Designing a minibinder against a DUF6915 family protein

The site on this DUF6915 family protein from Candidatus Rhodoblastus alkanivorans mixes greasy side chains with charged and polar ones. A binder has to cover the nonpolar surface without leaving polar groups cut off from both water and a partner. All structures and binding changes here are computed, and none is confirmed by experiment.

Target sequence: MSHAHFHAQSSARRFGGAPDDYLAIHQWFDATKEMWADARHRALRHHSQGIFECERQFGVTIPNAAGKDVPVRLIGEQHIMEDCGGIIPTVADWLSAIRFEPWMNFGYRRSLAVEQGDRAAPVPNARRENKPPARVIQSAHTASPSNVAPKFRAPKFRAPEPSAPEPYARDITRIRRRVATHASLEF

Starting binder, 68 residues: MRLFKRPIDREMYYIVLNDARRRGLTIDDLPEIFEAFLRLYQAVFPDVPEERIREIFDVPLARQALAR

Here is the predicted structure of the unmutated complex.
Amino acid sequence: MSHAHFHAQSSARRFGGAPDDYLAIHQWFDATKEMWADARHRALRHHSQGIFECERQFGVTIPNAAGKDVPVRLIGEQHIMEDCGGIIPTVADWLSAIRFEPWMNFGYRRSLAVEQGDRAAPVPNARRENKPPARVIQSAHTASPSNVAPKFRAPKFRAPEPSAPEPYARDITRIRRRVATHASLEF
Amino acid sequence: MRLFKRPIDREMYYIVLNDARRRGLTIDDLPEIFEAFLRLYQAVFPDVPEERIREIFDVPLARQALAR
Repeated sequence: MSHAHFHAQSSARRFGGAPDDYLAIHQWFDATKEMWADARHRALRHHSQGIFECERQFGVTIPNAAGKDVPVRLIGEQHIMEDCGGIIPTVADWLSAIRFEPWMNFGYRRSLAVEQGDRAAPVPNARRENKPPARVIQSAHTASPSNVAPKFRAPKFRAPEPSAPEPYARDITRIRRRVATHASLEF
Repeated sequence: MRLFKRPIDREMYYIVLNDARRRGLTIDDLPEIFEAFLRLYQAVFPDVPEERIREIFDVPLARQALAR
């Protein structure tokens, strides 16, 4: 049974219908293994952009055998979370895991960052950490969620309160740069 | 065909949603999650009104995403 069939069975359990309703979407996410034999092929589609392209390929919803319109975004989220340990990486998350090689930046010349005044320090390849800003201050508002319940487990963590530093500062900087670049290229 | 969201809007959405999941936030925390998205979105696109950002966030889909 292919890996895509396991995902399709999961989608049917979550959204109803039959596994065949979802198989094409899951095969689409995994089709990039034809380009690269190990799990790194997932860098091509297992991310936030891949979910967007999945919707462009299959539509915003698909009908299932139970007569429901299932959001393709949720099917894609499930596929990626099942493969990526419960998260949905961004493109930047994948790129941060790629070893920098000098040929990747040949066109920009290494000195460009120095001339633009980024940092005088000569460690050009050390700054790229996409460590999850996710450890955004653990702002706890109620230390324990709540409840109790015999079957419910209270979530224990509560994010730190609003005095937290800019929780997405690195993401904001990266995204602003990307927006500026695209606007410039639209000419 | 109409696309309400650009790829960059979707990326910002998952930045916030992944953070919410790591913190164990639930459907009951959806206002806090939307507030985080609003702040992130306006930091990138300061002229976009909140009403438009609320449409982009798509509360019904976010509720389904947090339903587990």

Each mutant is compared with the template, the best design up to that point. Edits always refer to the binder.

1. E11Y, D19E and D29F together come out behind in the prediction. They trade acids for aromatics in helices 1 and 2 and lengthen another acid in helix 1. Neither the start nor the mutant has a reliable binding pose, so contacts offer no explanation.

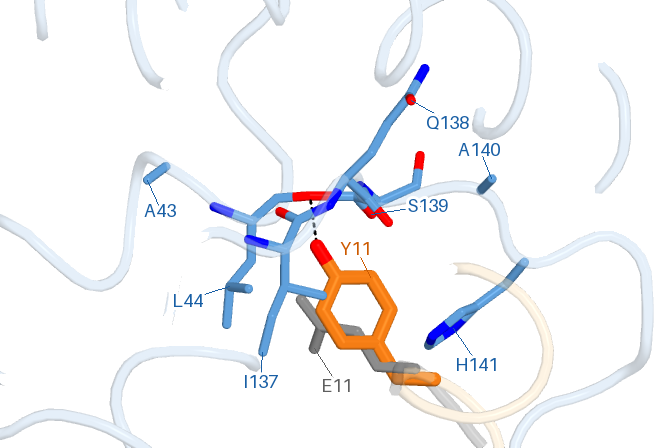
E11Y near target Ala43, Leu44 and Gln138, with the old side chain gray, the new one orange and target residues blue. In every panel, a dashed line is a polar contact in that particular model; the text follows the consensus of the predictions, so the two can differ.

2. Y14M with R22M also falls behind in the prediction. Helix 1 gives up a ring and a positive charge for flexible methionines, and the binder's placement stays uncertain.

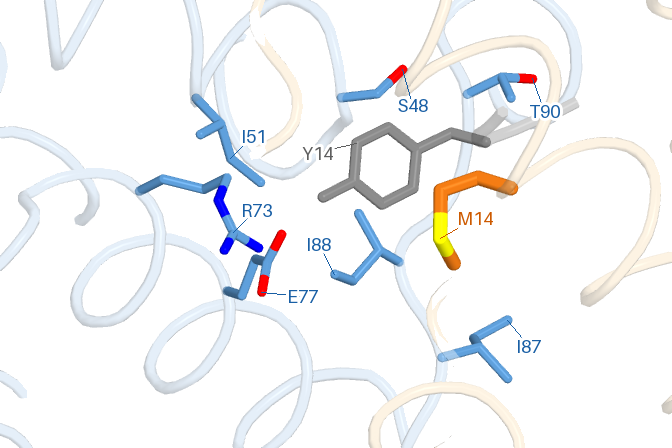
Y14M with target Ser48, Ile51, Glu77 and Ile88.

3. E32Y comes out about level. An aromatic in place of this helix 2 acid does not settle the binder on the target.

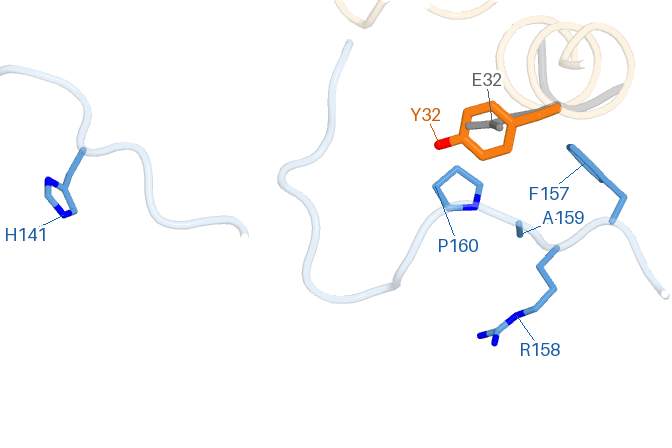
E32Y with target His141, Phe157 and Arg158.

4. K5F leaves the prediction essentially unchanged. The new ring, in the loop before helix 1, finds no lasting partner on the target.

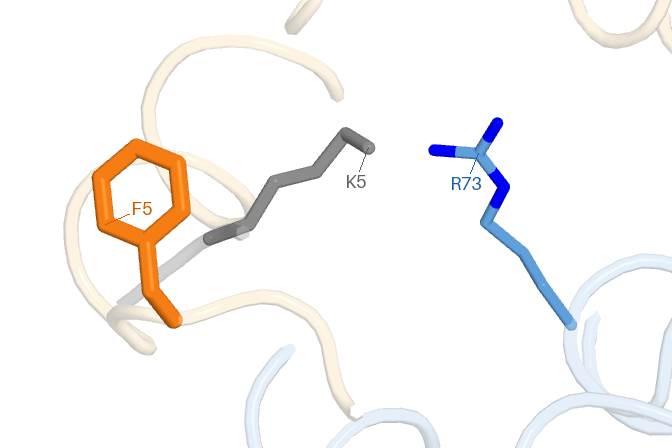
K5F with target Arg73.

5. R22K roughly ties with the template. It keeps the positive charge in helix 1, and the lysine only grazes target Ile87.

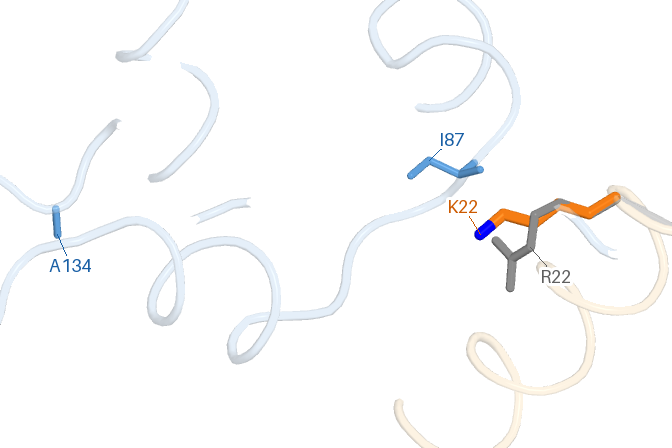
R22K with target Ile87 and Ala134.

6. R23E with L40F makes little predicted difference. With a reversed charge in helix 1 and a ring in helix 2, the pose is still unresolved. The starting design remains the template.

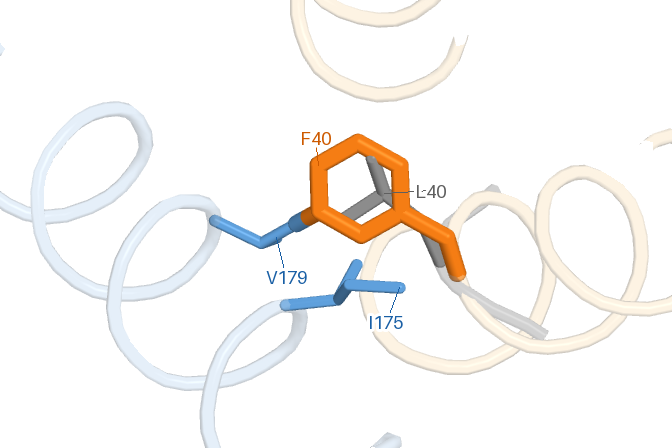
L40F with target Ile175 and Val179.

7. R10Y with L40M comes out far ahead in the prediction and becomes the template. The binder now takes a defined pose. Its Tyr10, in helix 1, packs against target Ser48, Ile51, Phe52, Glu55 and Arg73 and hydrogen-bonds to Glu55, while Met40 in helix 2 just brushes target Ile175. Tyrosine plausibly suits this patch, with a ring for the greasy residues and a hydroxyl for the acid, though the two edits are not tested apart.

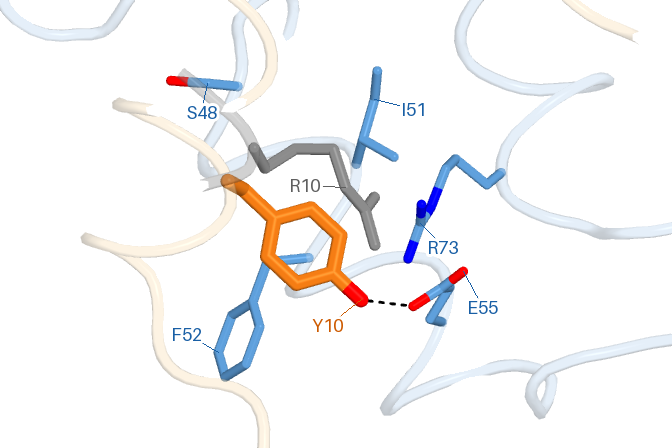
R10Y with target Ser48, Ile51, Phe52, Glu55 and Arg73.

8. Y14Q lands behind in the prediction. Binder Tyr14 lies against target Ser48, Ile51, Glu77 and Ile88 and hydrogen-bonds to Glu77. Glutamine keeps that bond but stops packing on Ile51 and Glu77, and binder Glu11 loses its bonds to target Ser48 and Val91. New contacts elsewhere do not compensate, suggesting that the ring's broad surface matters.

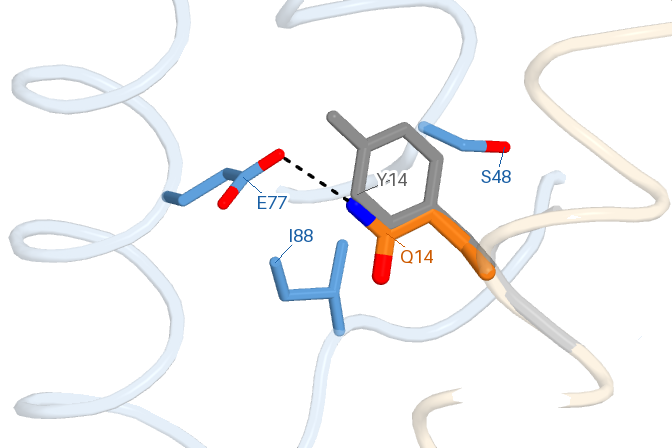
Y14Q with target Ser48, Glu77 and Ile88.

9. N18F with E32Q drops far behind in the prediction, with no dependable pose left. In the template, helix 1 Asn18 hydrogen-bonds to the backbone of target Ile88, whereas binder Glu32 has no stable contact. Phenylalanine cannot make that bond, which makes N18F the likelier cause.

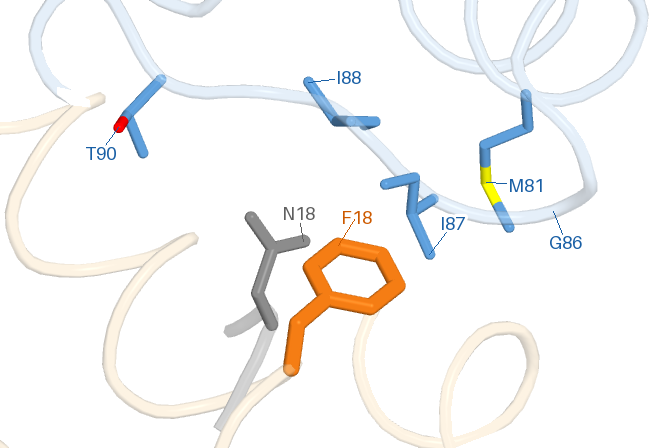
N18F with target Met81, Ile87 and Ile88.

10. R39G comes out about even and is not kept. The pose shifts, but neither residue holds a contact with the target from this helix 2 position.

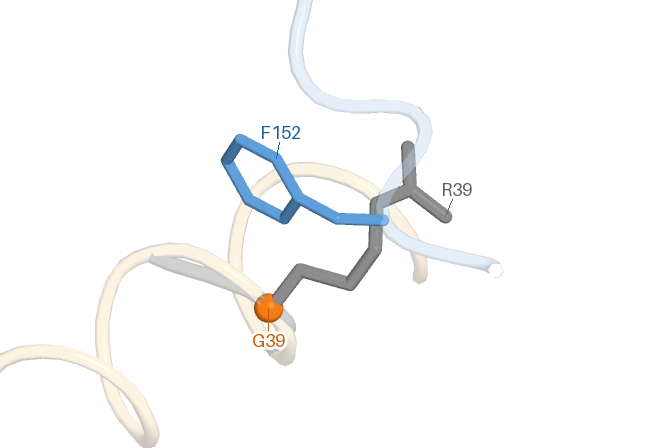
R39G with target Phe152.

11. Y10R with A65E finishes far behind in the prediction. The binder loses its defined pose, along with Tyr10's packing and bond to target Glu55. Its Ala65, in helix 4, lightly touches target Arg14, Leu74 and Glu77, so a glutamate there may be crowded or repelled by Glu77. Either edit could be responsible.

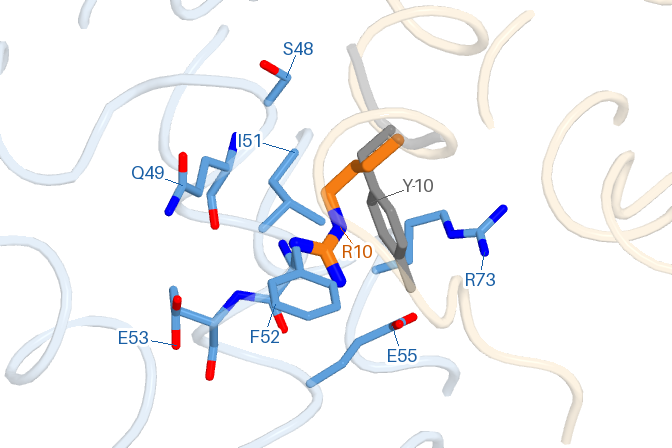
Y10R with target Ile51, Phe52, Glu55 and Arg73.

12. Q42R, Q64D and R68Q together come out ahead in the prediction, and all are carried forward. Binder position 42, in helix 2, has no steady contact before or after. In helix 4, Asp64 keeps the glutamine's packing on target Leu74 and backbone hydrogen bond to target Arg14. At the binder's tail, Gln68 packs on Arg14, where the arginine only skimmed target Met81. Less positive charge near Arg14 may help. However, the pose also shifts, gaining a salt bridge from binder Lys5 to target Glu55 and losing one from binder Arg21 to target Glu77, so no single edit earns the credit.

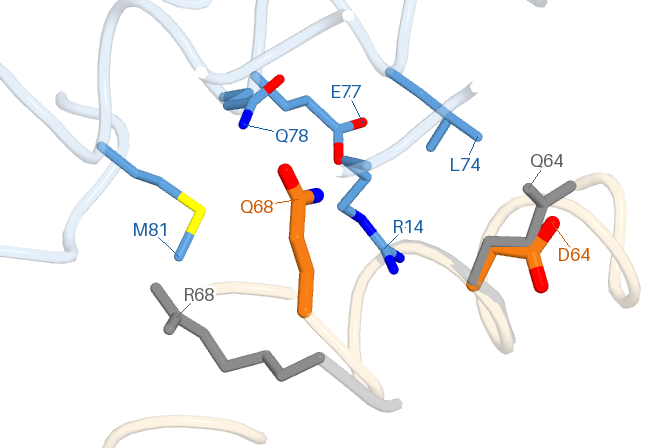
Q64D and R68Q with target Arg14, Leu74, Glu77 and Met81.

13. Y10R with Q68R puts the mutant far behind in the prediction. In a shifted pose, binder Arg10 touches target Ser48 and Phe52 and bonds to Gln49, but lacks the tyrosine's packing on Ile51 and hydrogen bonds to Glu55 and Arg73. Binder Arg68 loses hold of target Arg14, and the Lys5 salt bridge disappears. Both edits put positive charge near target arginines, a possible reason for the loss.

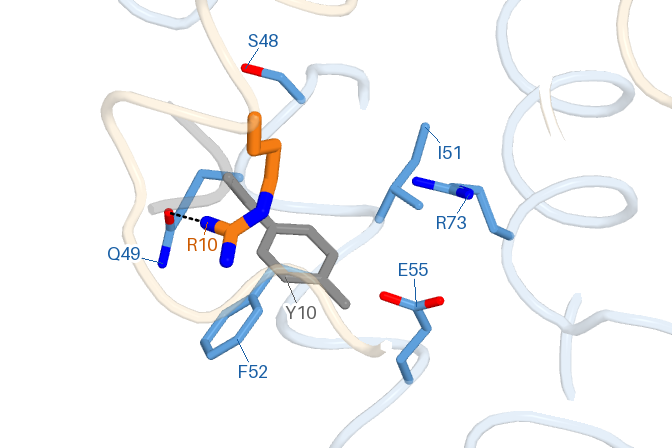
Y10R with target Ser48, Gln49, Phe52, Glu55 and Arg73.

14. E11D with L25Y trails far behind in the prediction. Helix 1 Glu11 hydrogen-bonds to target Ser48 and the backbone of Val91 and Ala92. Aspartate, one carbon shorter, keeps Ser48 but trades the backbone bonds for a bond to target Gln49 and a salt bridge with Arg178. In the binder's following loop, Tyr25 loses the leucine's packing on target Tyr168. The pose shifts, and both losses may count.

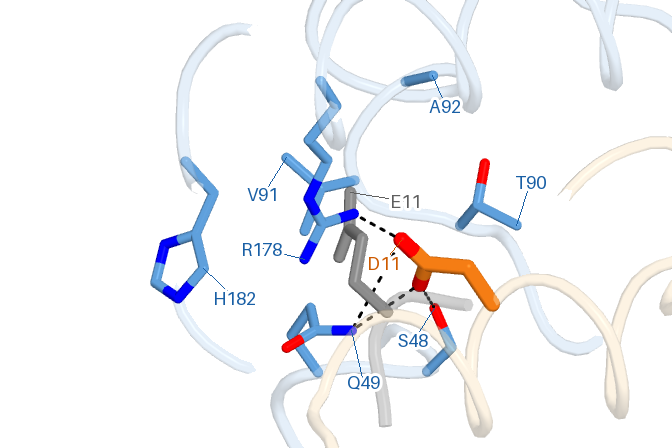
E11D with target Ser48, Gln49, Val91, Ala92 and Arg178.

15. A65S moves ahead in the prediction and becomes the template. Where alanine only brushes target Leu74 and Glu77, serine hydrogen-bonds to Glu77, and binder Gln68 gains a bond to the same acid. A small, neutral donor seems to suit this spot, even though binder Arg21 and Arg23 each give up a contact.

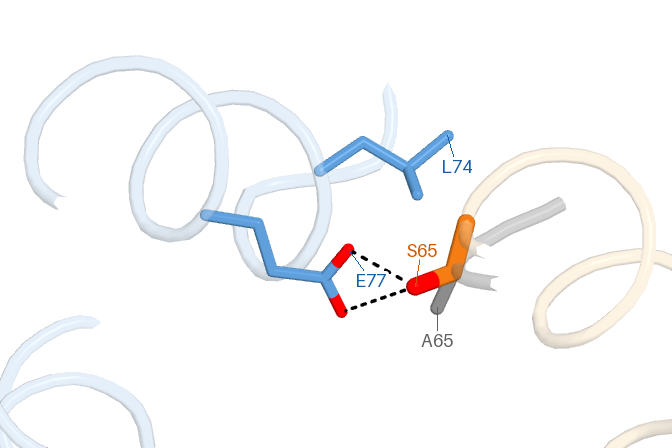
A65S with target Leu74 and Glu77.

16. I8T comes out far behind in the prediction. Isoleucine, early in helix 1, packs on target Val179. The smaller, polar threonine merely grazes target Gln49, and the binder adopts a different pose. This greasy contact probably helps seat the helix.

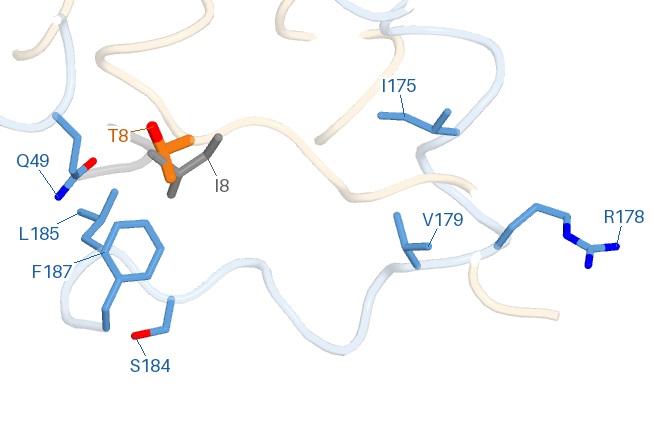
I8T with target Gln49, Ile175 and Val179.

17. K5R with E11D ends up behind in the prediction. Binder Arg5 loses the lysine's salt bridge to target Glu55 and lies against the like-charged Arg73. Binder Asp11 again gains target Gln49 and Arg178 while losing the backbone bonds to Val91 and Ala92. This repetition suggests that glutamate's reach matters, although E11D is never tested alone.

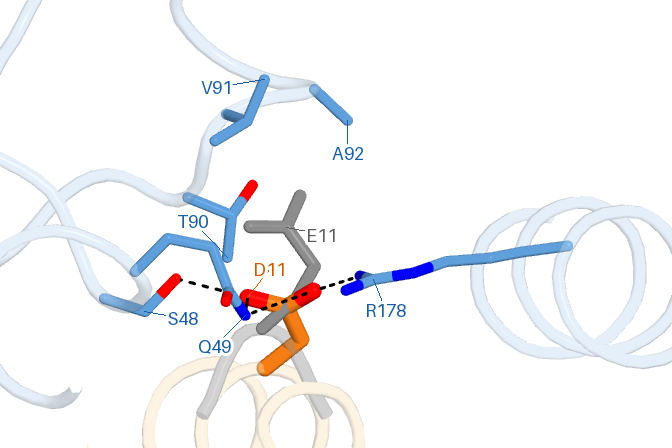
E11D with target Ser48, Gln49, Val91 and Arg178.

The best design is mutant 15, which carries R10Y, L40M, Q42R, Q64D, A65S and R68Q. It comes out far ahead of the start in the prediction, with a confidently modelled interface.

Final binder: MRLFKRPIDYEMYYIVLNDARRRGLTIDDLPEIFEAFLRMYRAVFPDVPEERIREIFDVPLARDSLAQ

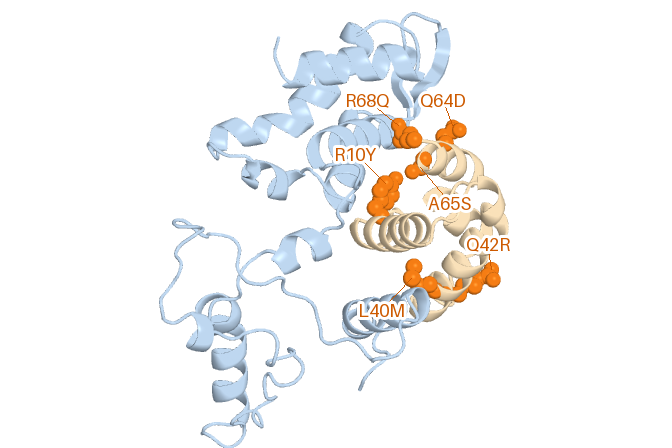
The final complex, with the target pale blue, the binder pale orange and side chains that differ from the start as orange spheres.

The predictions favor a binder whose first helix carries the interface with a mixed face. It needs tyrosines at positions 10 and 14 to cover target Ile51, Phe52 and Ile88 while bonding to Glu55, Arg73 and Glu77. It also appears to need a glutamate at 11, long enough to reach the backbone of target Val91 and Ala92, and an amide at 18 for the backbone of Ile88. Greasy binder side chains, including Ile8, Ile15, Met40 and Val44, cover target Ile172, Ile175 and Val179. At the binder's C-terminal end, neutral hydrogen-bonding residues, Ser65 and Gln68, suit target Glu77 and Arg14.

The predictions argue against shrinking Ile8 to a polar residue or removing the ring at 14. With less certainty, because these edits come in combinations, they also disfavor arginine at 5, 10 or 68, aspartate at 11, bulky rings at 18 or 25, and an acid at 65.